Q: The target is a bacterial peptidase C51 domain-containing protein: MEWCACFVSWCYNQAGKSEPRFAGCEWQGVPWFQSRGQWGARGYENIAPGDAIFFDWDLDGVADHVGLVLGRDGSRVYTVEGNSGDACKIKSYDLNYQCIKGYGLMNW
The starting design is a 70-residue minibinder: FKFEFDENDSFFRKIGGSFIAAILSGNYDVEKLYEEYEKNGLLKNMSYEDFKKFYDAIALFIKEALKEQQ

The predicted pose of the binder on its target:
Amino acid sequence: MEWCACFVSWCYNQAGKSEPRFAGCEWQGVPWFQSRGQWGARGYENIAPGDAIFFDWDLDGVADHVGLVLGRDGSRVYTVEGNSGDACKIKSYDLNYQCIKGYGLMNW
Amino acid sequence: FKFEFDENDSFFRKIGGSFIAAILSGNYDVEKLYEEYEKNGLLKNMSYEDFKKFYDAIALFIKEALKEQQ
């Protein structure tokens, strides 16, 4: 679970961002974005490459997974994710996919 | 650790058709990728400099992951 958060934080660091750095999705990552007013709800249309995408797989209100937005093509959001089935994967989702908790809007 | 993707995904075909292939062949051209994103209206608040830093980090990660799969 934390592998996904560490992956996201590593990518930001490699891209020259000193923050955020988090190893936990719900307890560190989500609050980091939300406390700064950098949060987009599920279906937020103004997402861009470099934003974070948080997931809640069992819909219990607790984020389970995080990935990076590569881009958007119409209603599809494309991601790169660590620890997706013990692999790094490029995936896509509907912008309004029910298991998307929301987006961390990164200031570049 | 392994890297996986759907080779038939329209994203790969649309965004240059070769992002992964370009990384593998050493022909990755982030400027060309940025131009495609700009043309398609996919760059909201991201400068070329920031786009390059972000995508270069992703490309590096994928390249290293694929080397370790061999």
């Amino acid at each position: 679970m934390e592998w996904c958060a560490c992956f996201v934080s590593w990518c930001y660091n490699q891209a020259g961002k000193s923050e955020p750095r988090f190893a936990g999705c719900e307890w560190q990552g989500v609050p980091w974005f939300q406390s700064r007013g950098q949060w987009g709800a599920r279906g937020y249309e103004n997402i861009a490459p470099g934003d974070a995408i948080f997931f809640d797989w069992d819909l219990d209100g607790v984020a389970d997974h995080v990935g990076l937005v590569l881009g958007r093509d119409g209603s599809r959001v494309y991601t790169v994710e660590g620890n997706s089935g013990d692999a790094c994967k490029i995936k896509s989702y509907d912008l309004n996919y029910q298991c998307i908790k929301g987006y961390g809007l990164m200031n570049w | 650790f392994k890297f996986e993707f759907d080779e038939n995904d329209s994203f790969f075909r649309k965004i240059g058709g070769s992002f992964i292939a370009a990384i593998l062949s050493g022909n990755y051209d982030v400027e060309k990728l940025y131009e495609e994103y700009e043309k398609n209206g996919l760059l909201k608040n991201m400068s070329y400099e920031d786009f390059k830093k972000f995508y270069d980090a992703i490309a590096l990660f994928i390249k290293e992951a694929l080397k370790e799969q061999q």
Where do they meet?

A: All structures and binding effects here come from computation, not experiment. A short binder strand, including F3 and E4, pairs with the target strand at C88 to I90. The binder's third helix lays F54, I58 and F61 against a largely nonpolar surface that includes target F7, W10, C11, L68, V80 and W108. Binder Y37 and Y55 hydrogen-bond to the backbone of target L70.

Q: Taking this as the parent sequence, what does E4W/Y55F do?

A: The pair is predicted to destabilize the complex. Binder E4 loses the charge behind its salt bridge to target K89, and Y55, in the third helix, loses the hydroxyl that bonds to target L70. The model cannot place this design reliably, so neither mutation can be singled out.

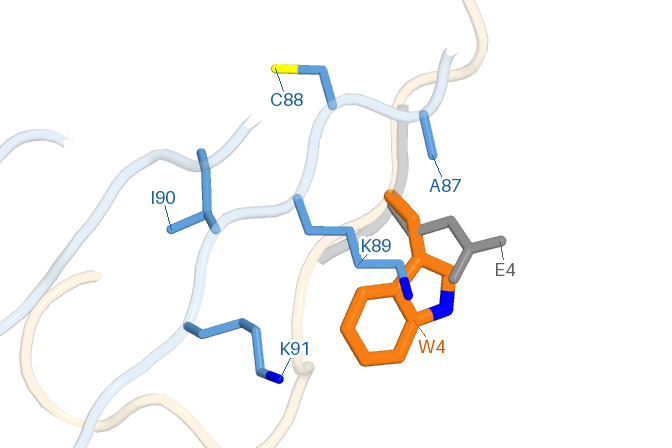
E4W near target A87 to K91, with the old side chain in gray, the new one in orange and target residues in blue. In every panel, a dashed line is a polar contact in that particular model; some don't hold up in repeat predictions, and the text doesn't count them.

Q: What about D50H?

A: The predicted effect is positive, and this becomes the parent sequence. In the binder's third helix, D50 rests against target W108. Histidine keeps that contact and adds a hydrogen bond to the W108 backbone. Its ring may suit an aromatic neighbor better than a carboxylate does, and binder N45 now meets W108 too.

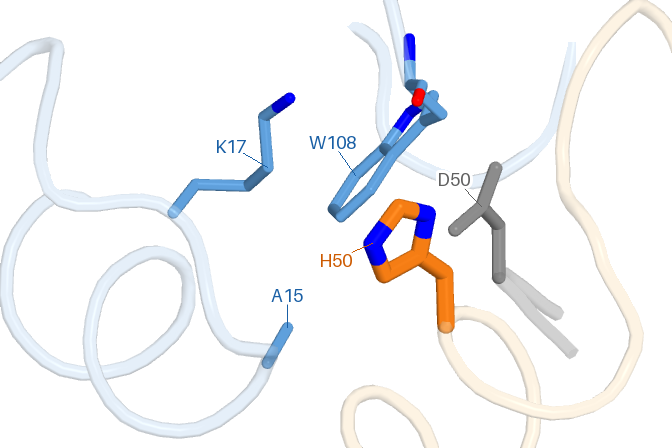
D50H with target A15, K17 and W108.

Q: And G17V?

A: It is predicted to be harmful. Neither residue at this binder loop position holds a steady contact with the target, though binder F54 loses target W108. The cause is unclear, but a branched side chain may restrict a loop that needs glycine's flexibility.

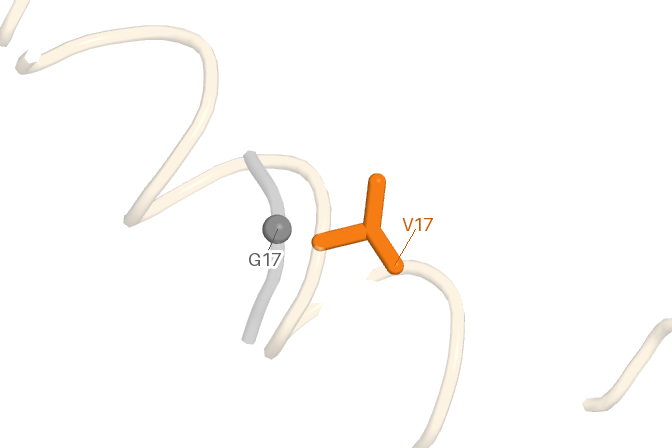
G17V, with no target residue near enough to draw.

Q: How does F1Y/F3W fare?

A: Its predicted effect is negative. Binder F1 lies against target W3 and D86, whereas tyrosine only grazes D86 to C88. The new tryptophan keeps the contacts of binder F3 with target C88 and I90 and adds K89, but binder K2 and E4 lose their backbone hydrogen bonds to that strand. Extra bulk may disturb the pairing, through either mutation or both.

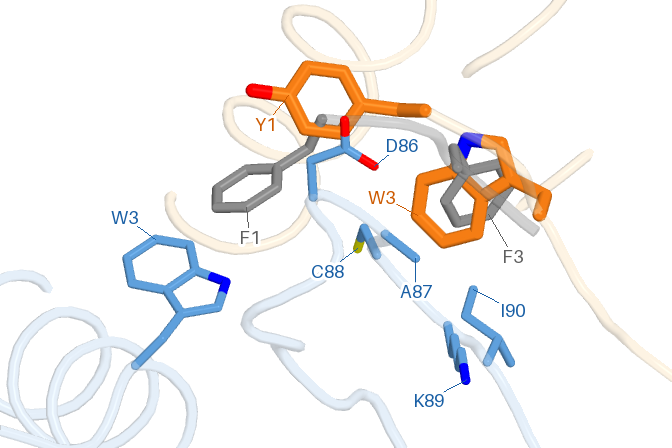
F1Y/F3W with target W3 and D86 to I90.

Q: What happens with E4S/L43M?

A: This design is predicted to destabilize the complex. Serine preserves the backbone bonds of binder E4 but gives up its packing and salt bridge with target K89. In a binder loop, L43 only brushes target P49, and methionine makes no lasting contact. The lost charge pair is a plausible cause, though it is not isolated.

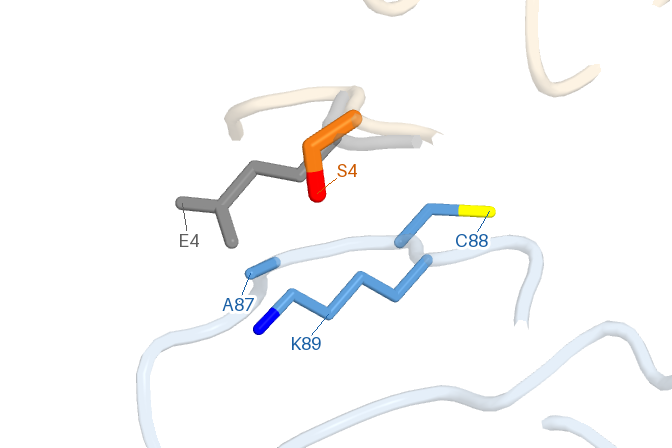
E4S with target A87, C88 and K89.

Q: What does F1K do?

A: It is predicted to be helpful and is carried forward. Lysine gives up the packing of binder F1 on target W3 and D86 and hardly reaches A87. Binder K2 trades a backbone bond with target D86 for a bond to the G85 backbone, and binder F19 gains target I90. Perhaps a water-friendly first residue lets its neighbors settle better.

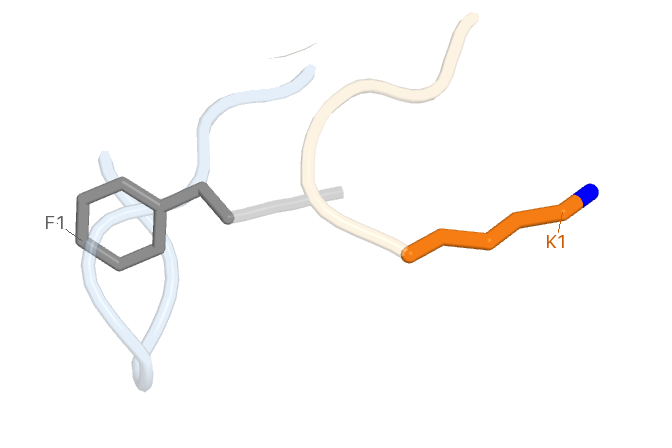
F1K, with the old binder overlaid on the new pose and no target residue near enough to draw.

Q: And K44V?

A: The predicted effect is strongly negative. From a binder loop, K44 forms a salt bridge with target D51, bonds to the N46 backbone and lies against A48. Valine, short and uncharged, only skims target N46 to A48. Binder N45 also loses target M106 and W108, suggesting that lysine helps hold the whole loop in place.

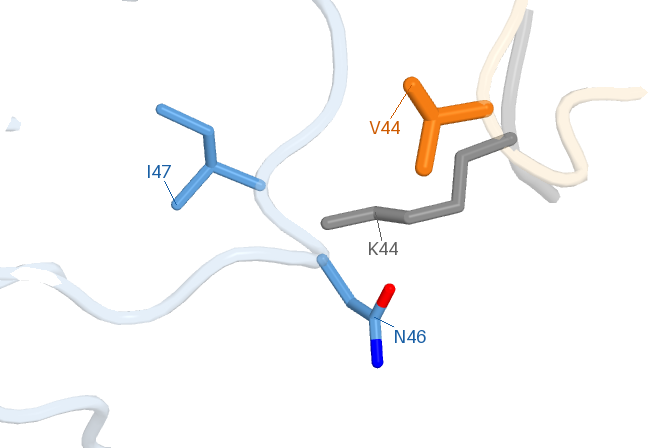
K44V near target N46 and I47, with the old binder overlaid on the new pose.

Q: How about E4V/F11V?

A: Together they are predicted to be harmful. Valine at binder position 4 still touches target K89 but loses the backbone bond to I90. At loop position 11, valine keeps the contact with target Y78, adding a hydrogen bond there and packing on R76. Weaker strand pairing may outweigh those gains, but the two effects cannot be separated.

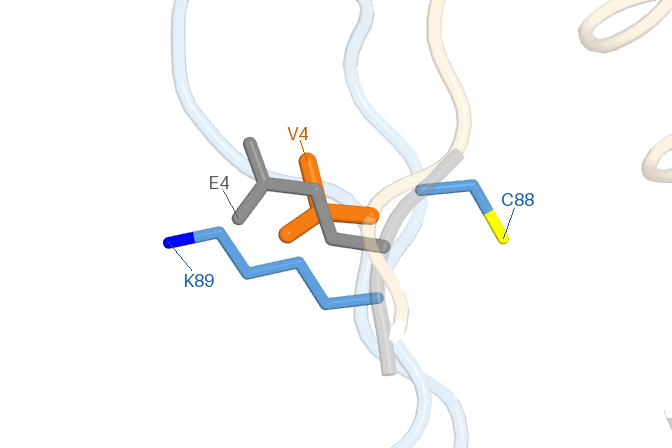
E4V with target C88 and K89.

Q: What comes of Y37W?

A: The mutation is predicted to destabilize the complex. In the binder's second helix, Y37 lies on target P49 and hydrogen-bonds to Y78 and the L70 backbone. Tryptophan touches P49 and G71 but makes neither bond, so the tyrosine hydroxyl probably matters more than ring size.

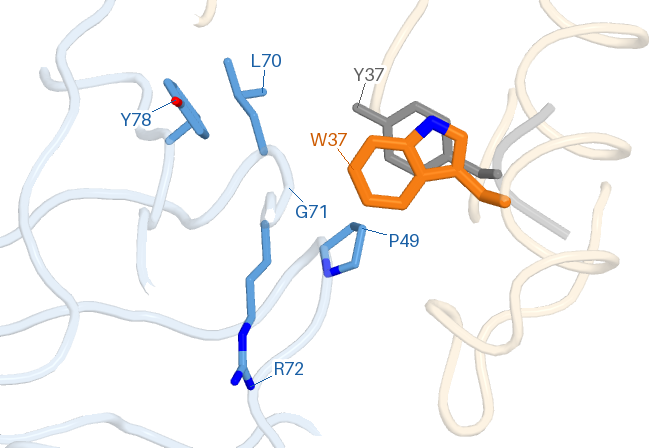
Y37W with target P49, L70, G71, R72 and Y78.

Q: And F5I/D9V?

A: They are predicted to stabilize the complex, giving a new parent sequence. On the binder strand, F5 hardly reaches target I90, while isoleucine sits against it. In the following loop, valine exchanges the hydrogen bond from binder D9 to target S92 for packing on Y78, I90 and K91. Binder D6 gains a backbone bond to I90, extending the pairing, although binder F11, F12 and F19 lose contacts. Branched nonpolar residues seem to suit this patch, but the credit belongs to the pair.

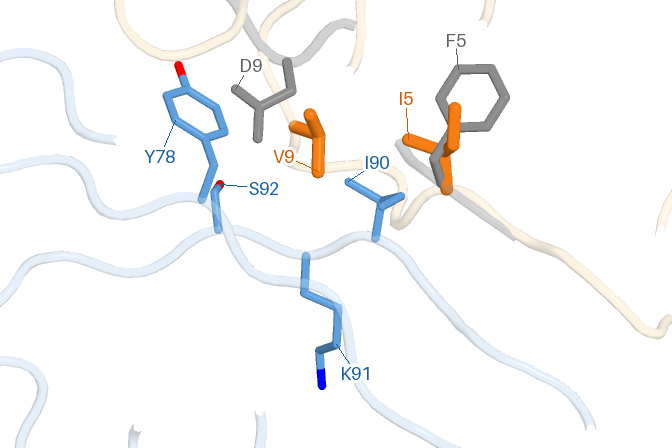
F5I/D9V with target Y78, I90, K91 and S92.

Q: What does F3Y/E4Q do?

A: It is predicted to be very harmful. Neither new residue keeps a steady contact, so the packing on target C88 and I90, the backbone bonds from binder position 4 and the K89 salt bridge all disappear. Binder K2 and I5 let go as well. Adding a hydroxyl and removing a charge together appear to dislodge the strand.

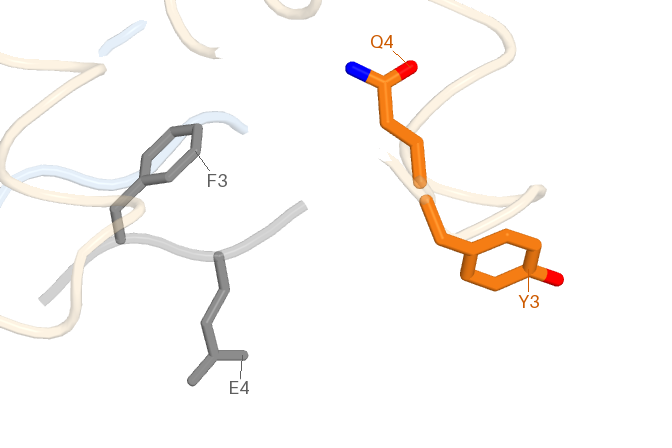
F3Y/E4Q, with the old binder overlaid on the new pose and no target residue near enough to draw.

Q: How does G16F/K44R fare?

A: The predicted effect is negative. Binder G16, in a loop, grazes target G71, R72 and Y78, and phenylalanine finds no stable partner. Arginine keeps the bonds of binder K44 to target N46 and D51 and adds one to the M106 backbone, while binder N45 swaps target M106 and W108 for N107. With the salt bridge intact, lost charge cannot be the explanation.

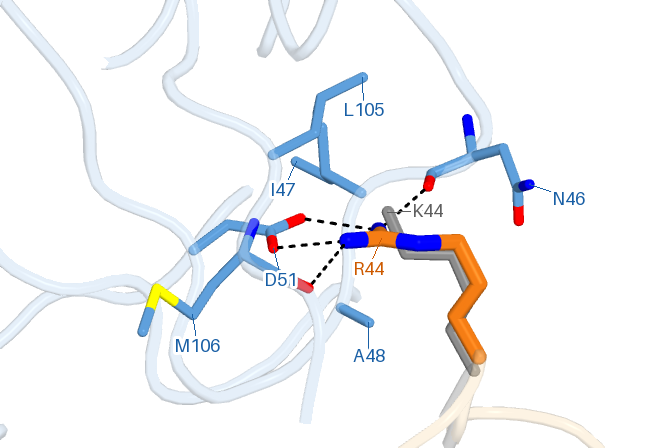
K44R with target N46, I47, A48, D51, L105 and M106.

Q: What about M46L?

A: It is predicted to destabilize the complex greatly. Leucine keeps the contact of binder M46 with target W108 and adds P49, but its loop neighbor N45 loses target M106 and W108. A branched side chain may shift the loop where flexible methionine fits easily.

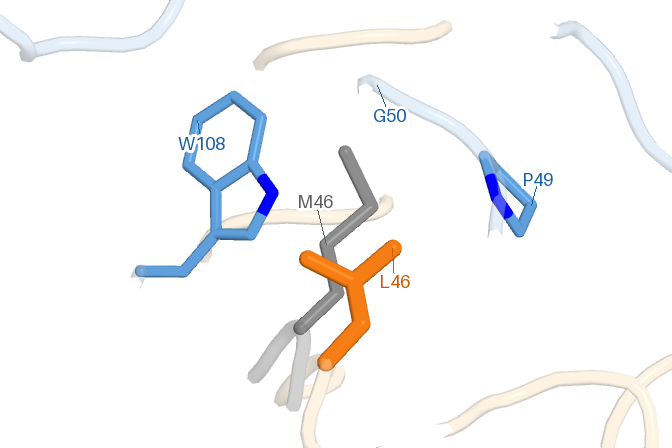
M46L with target P49, G50 and W108.

Q: And G16F alone?

A: It is predicted to be harmful. The ring now reaches target L70, but binder F19 loses that same residue, I20 loses target I90 and F54 loses target W108. Bulk in place of glycine may rearrange the binder. This mutation could thus account for the G16F/K44R result, leaving arginine's own effect open.

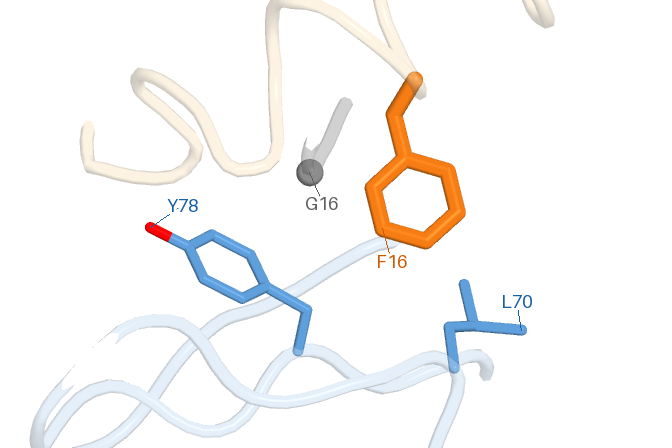
G16F near target L70 and Y78, with the old binder overlaid on the new pose.

Q: What happens with F19V?

A: A large negative effect is predicted. F19, in the binder's first helix, rests on target L70, and valine appears too short to reach it. Binder K2, N45 and F54 also lose contacts, so the ring may help position the binder as a whole.

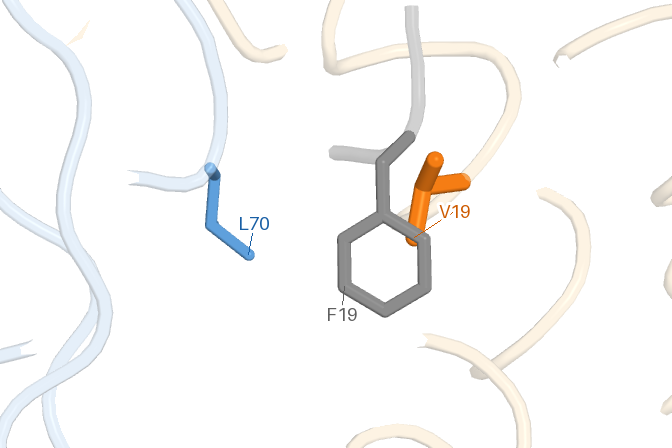
F19V with target L70.

Q: How about K53E?

A: This is predicted to be severely harmful. K53, in the binder's third helix, lies against target A15, and with glutamate no reliable binding arrangement emerges. The parent's contacts do not explain so large an effect. A15 ends a target helix, where the backbone might favor a nearby positive charge, but that is conjecture.

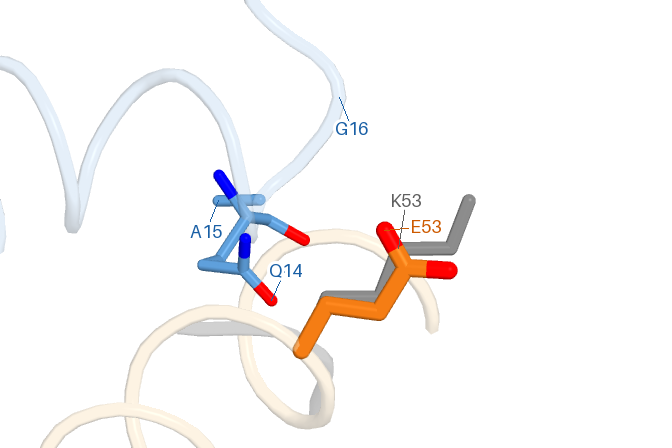
K53E with target Q14, A15 and G16.

Q: And F3Y alone?

A: It is predicted to destabilize the complex sharply. Tyrosine touches target C88 and I90 just as phenylalanine does, and changes elsewhere are modest, including binder I58 losing target C11. The contacts reveal little, though a hydroxyl may be costly in nonpolar surroundings. The F3Y/E4Q result therefore need not be due to E4Q.

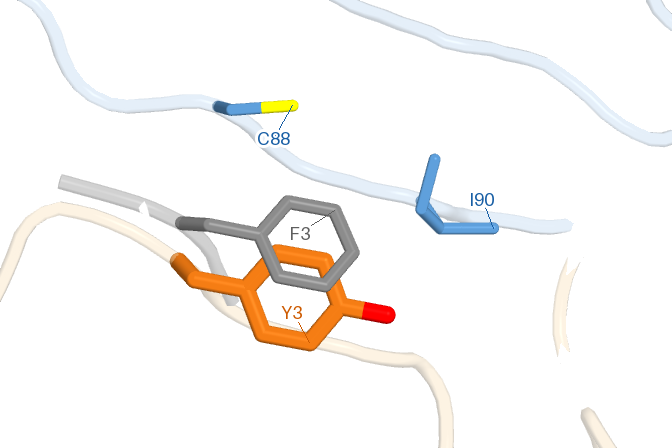
F3Y with target C88 and I90.

Q: Which design comes out best overall?

A: The one carrying F1K/F5I/D9V/D50H, which is predicted to stabilize the complex far more than the starting design does, with a confidently modelled interface: KKFEIDENVSFFRKIGGSFIAAILSGNYDVEKLYEEYEKNGLLKNMSYEHFKKFYDAIALFIKEALKEQQ

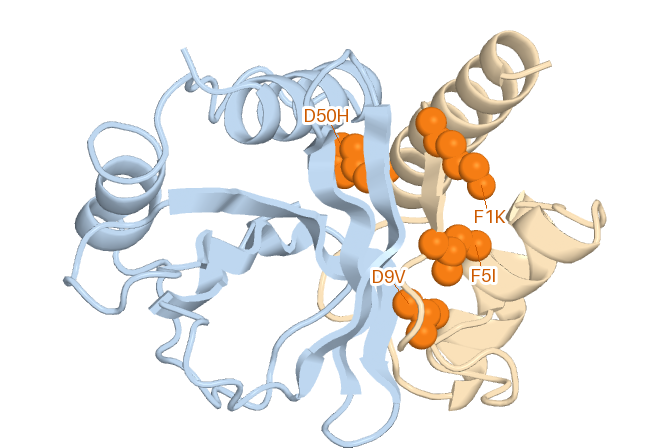
The final complex, with the target in pale blue, the binder in pale orange and side chains that differ from the start as orange spheres.

Q: What does this target want from a binder?

A: The predictions favor a strand paired with target C88 to I90, with phenylalanine at binder position 3 and, as a pair, branched nonpolar residues at 5 and 9. Binder E4 and D6 form salt bridges with target K89, although E4 is never changed alone. Lysine is preferred to phenylalanine at position 1.

Around target L70, they favor the ring of binder F19 and the hydroxyl of Y37. Binder K44 supplies a long, positive partner for target D51, while flexible M46 and aromatic H50 meet target W108. Binder K53 is favored beside target A15. Binder F54, I58 and F61 cover the nonpolar surface, though alternatives there are untested.

The predictions disfavor a hydroxyl at binder position 3, bulk at glycines 16 and 17, valine at 19 or 44, tryptophan at 37, leucine at 46 and glutamate at 53. They also suggest that a new contact is worth little if it costs the strand pairing or the hold of neighboring residues.